# Side-chain preferences at a nanobody interface with a DUF4440 protein

The nanobody (VHH) examined here covers one face of a helix in a DUF4440 domain-containing protein from Colwelliaceae, together with the preceding loop and neighbouring strands. This surface combines exposed hydrophobic side chains with charged groups and accessible backbone. All structures and changes in binding described here are computed predictions, and none has been checked by experiment.

Target sequence: MNNAIDDNKSTPQQEILSLLIRWQEGVSAGNVDKICSLYAHDAALWGTFTTKQRITNPAIRTYFEELLTHQACSVHIIENYLRYFDNTAVCSGLYTFLLKDGDNEKSVAARFSITLHCRNGEWLIVEHHSSKC

Starting nanobody: QVQLVESGGGLVQPGGSLRLSCAASGSTSGIFYMGWYRQAPGEQRESVASMFTGEPPEYADSVKGRFTISRDNAKNTVALQMNSLKPEDTAVYYCHAADLRNGRINQYWGQGTQVTVSS

Co-folded model of the target and the binder:
């Protein structure tokens, strides 16, 4: 616990899970640039709120821009399970989106699977599938 | 289990300073992240400052240069020094933490502490 300020090096597992927390922060703050920075240039996304796969960075950016047109949007990671394979990792689990538009508030639970790849010492999302429960 | 308890909120004039503190207790060895969120009335909860193991602190753009997150290794606490406070900083501030157990994230929230900036 007391090593967050220290010069201790994080483990790959901690780096990957920190990326998930940053993703949660980015969505909940409506920060498209922060969200998109977590995806590799060649990433693919099946987002929770679309039937279309988003294969290019502009398409992924557009997906999040559309998601974040709600008056408020937040996401809370409920469960995850991380498997690590050298320079590749798979993290799967559950999260819940909360979408607010005026008096209308909607909670959407979704199952996710995220594949990450380490490139030049940096973990990035290369595949993200999310479907409504 | 991890329990988080915030302290240090209060009423302050614009331009003033406050220091928030969050004490973590329980099974704290797995914590890889601690941070602060805030929520103003009618708004969604937003991340203010984040501290990840082995990395420099990160801040929301609205607070950069005014707020500093730090950690006291001896007391298992994280603090948020808030300087040059503005009325728009008025919110309930929540301590947030995440731990890693068997490849799984668990997240924890404090009760919140009110910060009010008004003249």
């Amino acid at each position: 616990m007391n090593n967050a300020i220290d010069d201790n090096k994080s483990t790959p597992q901690q780096e990957i899970l920190s990326l998930l927390i940053r993703w949660q922060e980015g969505v909940s703050a409506g920060n498209v640039d922060k969200i998109c920075s977590l995806y590799a240039h060649d990433a693919a996304l099946w987002g929770t709120f679309t039937t279309k796969q988003r294969i290019t960075n502009p398409a992924i950016r557009t997906y999040f821009e559309e998601l974040l047109t709600h008056q408020a949007c937040s996401v809370h990671i409920i469960e995850n399970y991380l498997r690590y394979f050298d320079n590749t990792a798979v993290c799967s689990g559950l999260y819940t989106f909360l979408l607010k538009d005026g008096d209308n508030e909607k909670s959407v639970a979704a199952r996710f699977s995220i594949t990450l790849h380490c490139r030049n010492g940096e973990w990035l999302i290369v595949e993200h599938h999310s479907s409504k429960c | 289990q991890v329990q988080l308890v915030e302290s240090g909120g209060g009423l302050v004039q614009p331009g003033g300073s406050l220091r928030l503190s969050c004490a973590a207790s329980g099974s704290t060895s797995g914590i890889f992240y601690m941070g602060w969120y805030r929520q103003a009335p009618g708004e969604q909860r937003e991340s203010v400052a984040s501290m990840f193991t082995g990395e420099p602190p990160e801040y929301a753009d609205s607070v950069k240069g005014r707020f500093t997150i730090s950690r006291d290794n001896a007391k298992n606490t994280v603090a948020l020094q808030m300087n040059s406070l503005k009325p728009e900083d008025t919110a309930v501030y929540y301590c947030h933490a995440a731990d890693l157990r068997n490849g799984r994230i668990n997240q924890y929230w404090g009760q919140g502490t009110q910060v009010t900036v008004s003249s």

Residues are numbered sequentially along each chain, without an antibody numbering scheme. All three CDRs converge on target I21, while CDR2 also meets target R22 and E25, and CDR3 runs beside target N80 and L82. Each design makes a substitution in the template, the best nanobody so far, and is compared with it.

## The helix face and the preceding loop

A98G removes the methyl group of a CDR3 alanine that rests against target I21. The modelled interface deteriorates sharply. Glycine keeps no stable contact with the target, so the substitution probably leaves a cavity and may also loosen the loop.

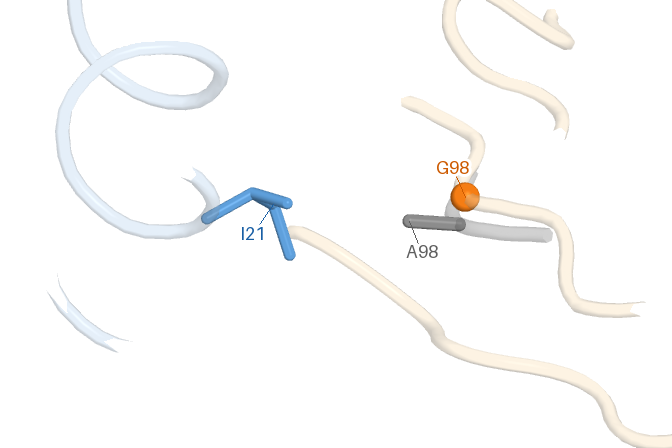
A98G beside target I21, with the old side chain in gray, the new one in orange and the target in blue. Dashes in these pictures mark polar contacts in a single prediction; the text counts only contacts that most of the models share.

In CDR2, F52L replaces a ring lying against target S18, I21 and R22. This is computed to be unfavorable. Leucine retains only S18 and the nanobody shifts: binder Y37 replaces S50 as a hydrogen-bond partner of target E25, and binder M51 and T53 leave target I5 and S10. The smaller side chain apparently cannot span this stretch of helix.

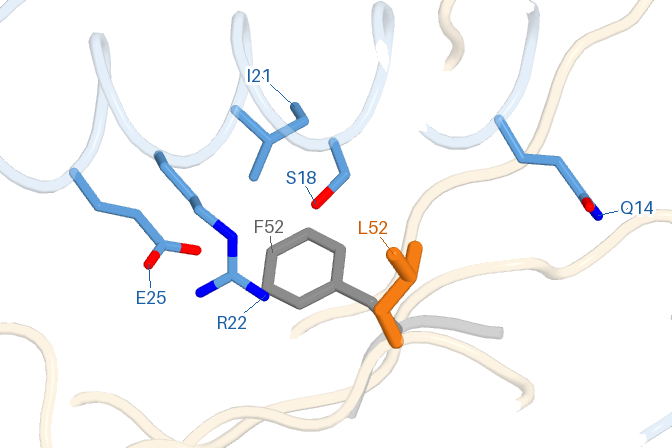
F52L with target Q14, S18, I21, R22 and E25.

E55M exchanges a CDR2 glutamate, salt-bridged to target R22, for methionine. The modelled interface deteriorates. Methionine still lies against the arginine, but nonpolar contact seems a poor replacement for the charge pair.

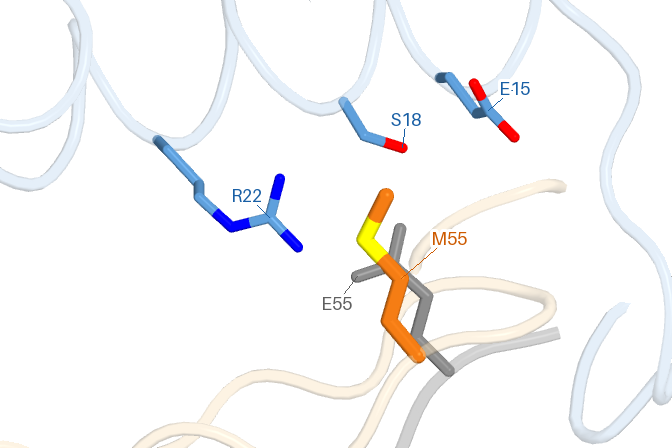
E55M with target E15, S18 and R22.

A98L enlarges the alanine that touches target I21. The substitution is computed to be strongly unfavorable, and the nanobody can no longer be placed reliably on the target. Taken with the glycine result, this suggests a space that suits a methyl group but cannot hold a leucine.

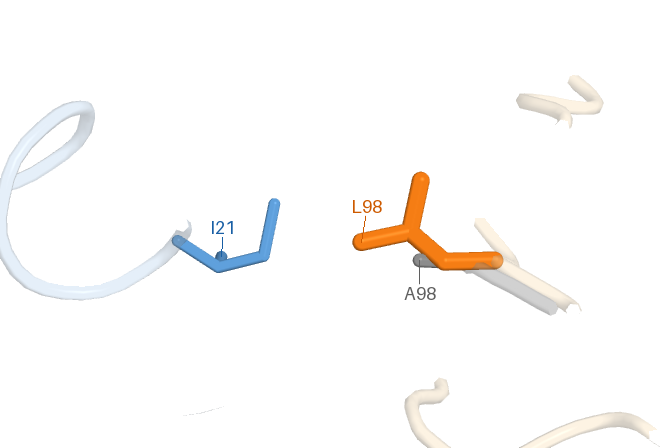
A98L beside target I21.

F52Y adds a hydroxyl to the ring covering target S18, I21 and R22. The computed effect is unfavorable. Tyrosine preserves that packing and hydrogen-bonds to target E25, while binder E58 moves away from the like charge of E25 and binder M51 loses target I5. These contacts do not readily explain the result, although partly burying a hydroxyl may carry a cost.

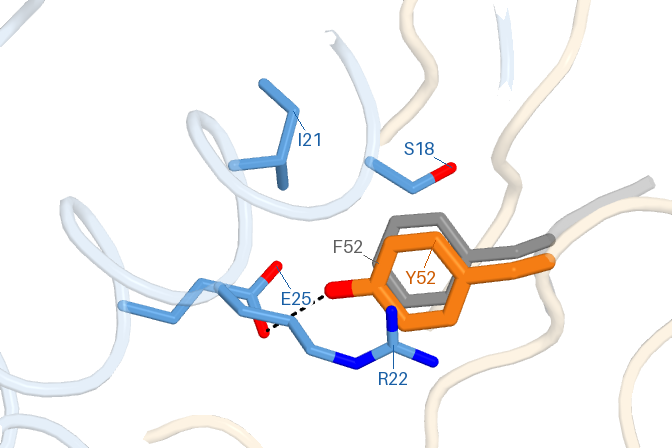
F52Y with target S18, I21, R22 and E25.

F32Y makes the same chemical change in CDR1, where phenylalanine sits against target Q14, L17, S18 and I21. The predicted effect is essentially neutral, and the template is retained. Tyrosine keeps only Q14 as the nanobody moves, and binder M51, T53 and L100 also lose packing. New hydrogen bonds from framework Q44 to target E105 and the backbone of target S74 and L98 may compensate.

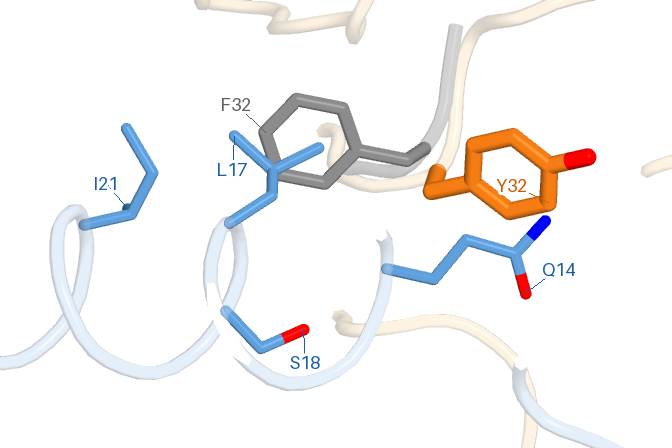
F32Y with target Q14, L17, S18 and I21.

G54Y puts a large ring on a CDR2 glycine that only grazes target N8. Here the modelled interface deteriorates. Tyrosine lies along the target loop from D7 to S10 and hydrogen-bonds to the D7 backbone, but the nanobody is displaced, and its M51 and T53 lose target I5 and S10. Accommodating the ring plausibly costs more than the new contacts return.

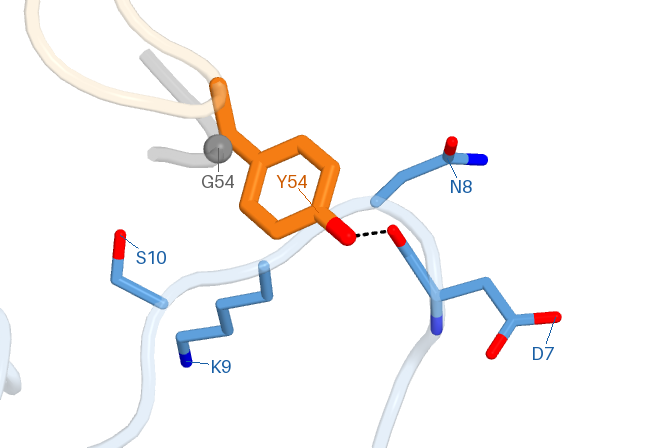
G54Y with target D7, N8, K9 and S10.

## The charged residues facing CDR2

E55H places histidine at the position that forms a salt bridge with target R22. The modelled interface improves, and this design becomes the template. Histidine instead packs against target E15 and hydrogen-bonds to it. Because methionine also removes the negative charge, the benefit probably depends on this new polar partnership.

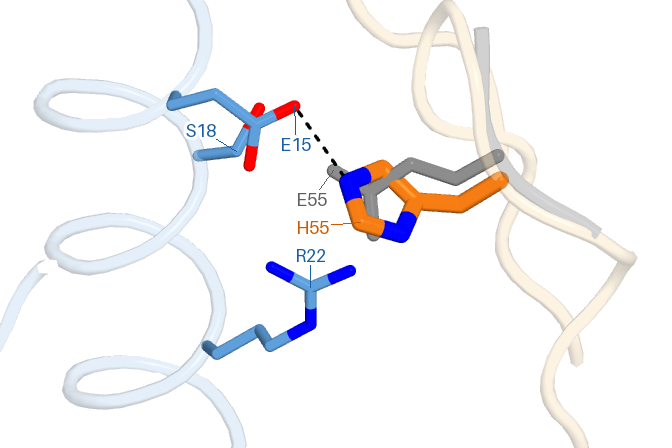
E55H with target E15, S18 and R22.

On the E55H template, E58D shortens a CDR2 glutamate that pairs with target R22 and sits near the like-charged target E25. The change is computed to be unfavorable. Aspartate pairs with target K34 instead, and contacts elsewhere are both gained and lost. The bridge to R22 appears to be the more useful one, perhaps especially now that binder position 55 no longer supplies its own.

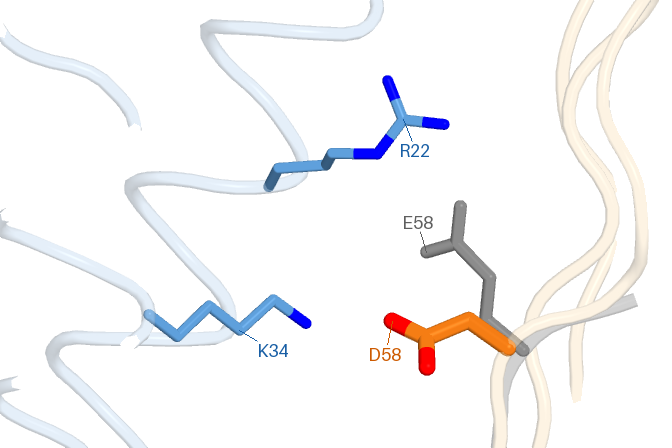
E58D with target R22 and K34.

## The helix and its neighbouring strands

F32Y, now combined with E55H, alters the ring that contacts target Q14, L17, S18 and I21. In this background the modelled interface deteriorates. Tyrosine hydrogen-bonds to target S10 and keeps Q14 and S18, while the nanobody shifts so that its Y33 and Y37 meet target E25 in place of S47 and S50. In both backgrounds the ring leaves target L17 and I21, a hydrophobic loss that seems less well compensated here.

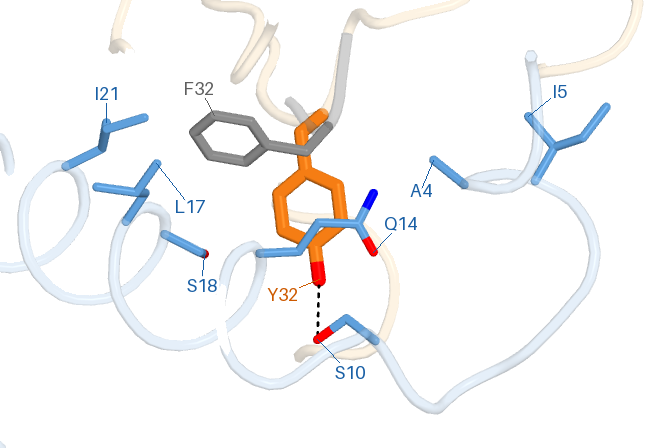
F32Y with target residues including S10, Q14, L17, S18 and I21.

R104H replaces a CDR3 arginine that leans on target Y81. The modelled interface is about as good as before, so arginine stays. Histidine maintains the Y81 contact and adds a hydrogen bond to the backbone of target N80, suggesting that either side chain can serve here.

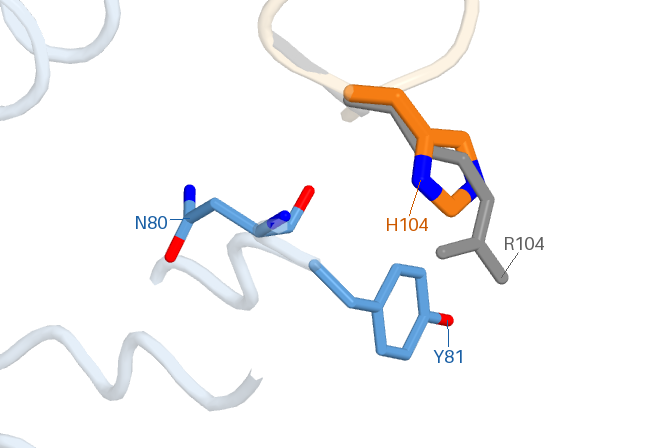
R104H with target N80 and Y81.

F52G removes the side chain that spans target S18, I21 and R22. A large deterioration of the modelled interface follows. Glycine scarcely reaches S18 and the nanobody repositions: binder S47 and S50 lose target E25, and binder H55 switches its hydrogen bond from target E15 to R22. The phenyl ring probably both supplies packing and holds its neighbours in register.

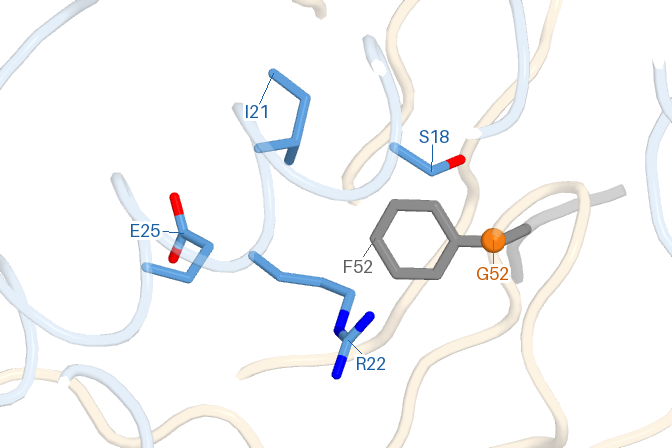
F52G with target S18, I21, R22 and E25.

Y33K introduces a positive charge where a CDR1 tyrosine touches target I21. The substitution is computed to be roughly neutral and is not carried forward. Lysine forms a salt bridge with target E25, which also gains a hydrogen bond from binder Y37. These polar gains may simply balance the lost packing on I21.

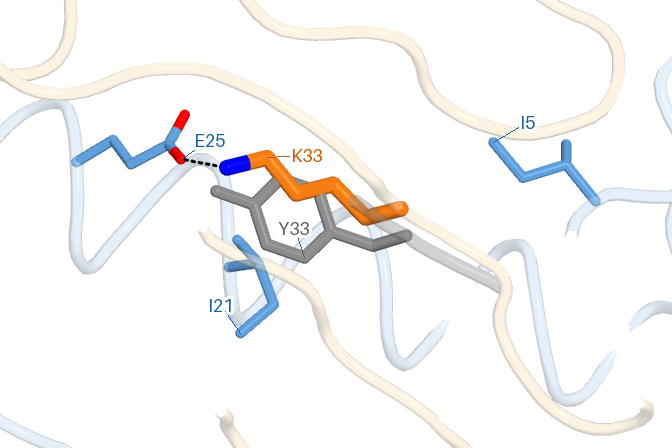
Y33K with target I5, I21 and E25.

I105M changes a CDR3 isoleucine that, in this template, contacts target I21 and N80 and shares a backbone hydrogen bond with N80. It is computed to be favorable and joins E55H in the template. Methionine keeps these interactions and also reaches target L17 and I77, although binder Q107 loses contact with target H76. The longer, unbranched side chain likely fills the space between helix and strand more completely.

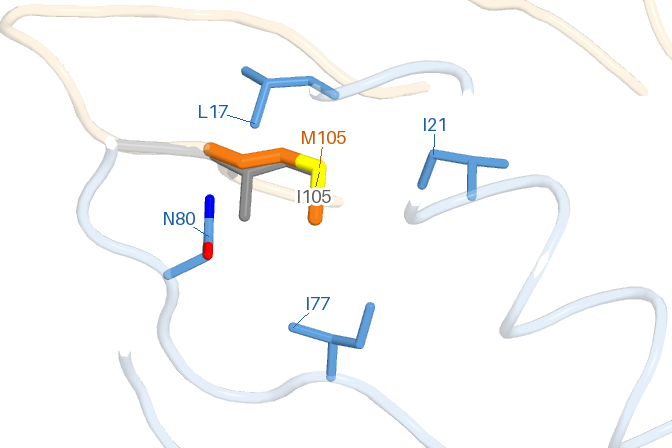
I105M with target L17, I21, I77 and N80.

L100S puts a small polar residue in place of a CDR3 leucine lying against target Q13 and L17. Predicted binding changes little, and leucine is kept. Serine gives up L17 but hydrogen-bonds to Q13. The backbone of binder G103 gains hydrogen bonds to target Q13 and N80, while binder M105 loses its packing on N80 and rearranges its bond there. Polar contacts appear to offset the lost hydrophobic surface.

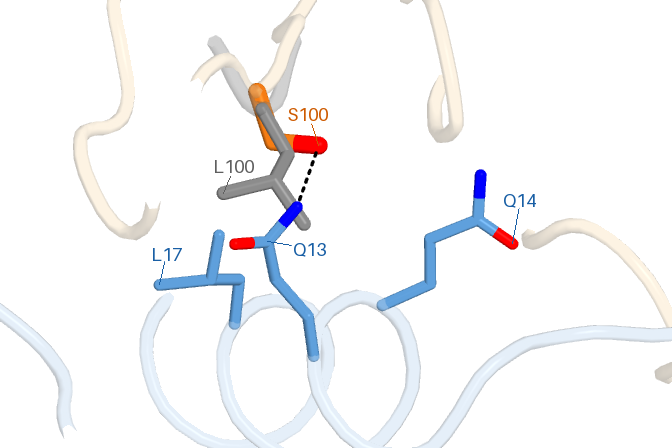
L100S with target Q13, Q14 and L17.

## The interface as a whole

The best design is E55H+I105M. Its modelled interface is greatly improved over that of the starting nanobody and is predicted with confidence.

Final sequence: QVQLVESGGGLVQPGGSLRLSCAASGSTSGIFYMGWYRQAPGEQRESVASMFTGHPPEYADSVKGRFTISRDNAKNTVALQMNSLKPEDTAVYYCHAADLRNGRMNQYWGQGTQVTVSS

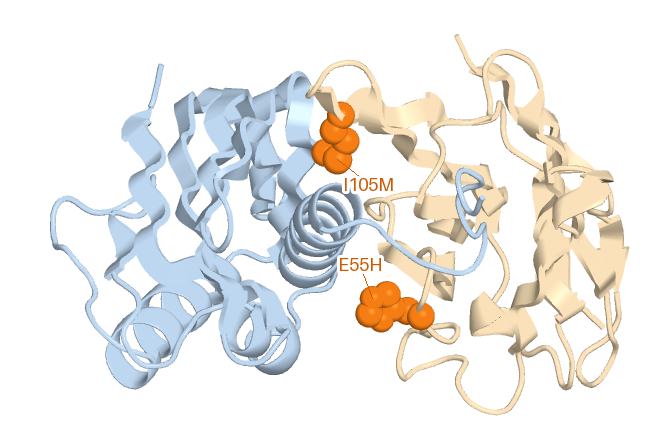
The final complex, with the target in pale blue, the nanobody in pale orange and the E55H+I105M side chains as orange spheres.

The predictions favor a binder that fits closely around target L17 and I21 with largely nonpolar side chains. In this nanobody, that means phenylalanines at positions 32 and 52, alanine at 98, and a flexible methionine at 105 that extends to target I77. Backbone hydrogen bonds from CDR3 to target N80 and L82 accompany this core. At its edge, the preferred binder residues are a histidine at 55 that hydrogen-bonds to target E15 and a glutamate at 58 long enough to reach target R22. Binder positions 33, 100 and 104 tolerate the polar alternatives tried, without a computed gain.

The predictions weigh most heavily against glycine or leucine at binder position 98 and against removing the side chain at 52. They also disfavor leucine or tyrosine at 52, tyrosine at 54, methionine at 55, aspartate at 58 and, alongside H55, tyrosine at 32. On this surface they favor extending the existing fit over adding hydrogen bonds that displace it.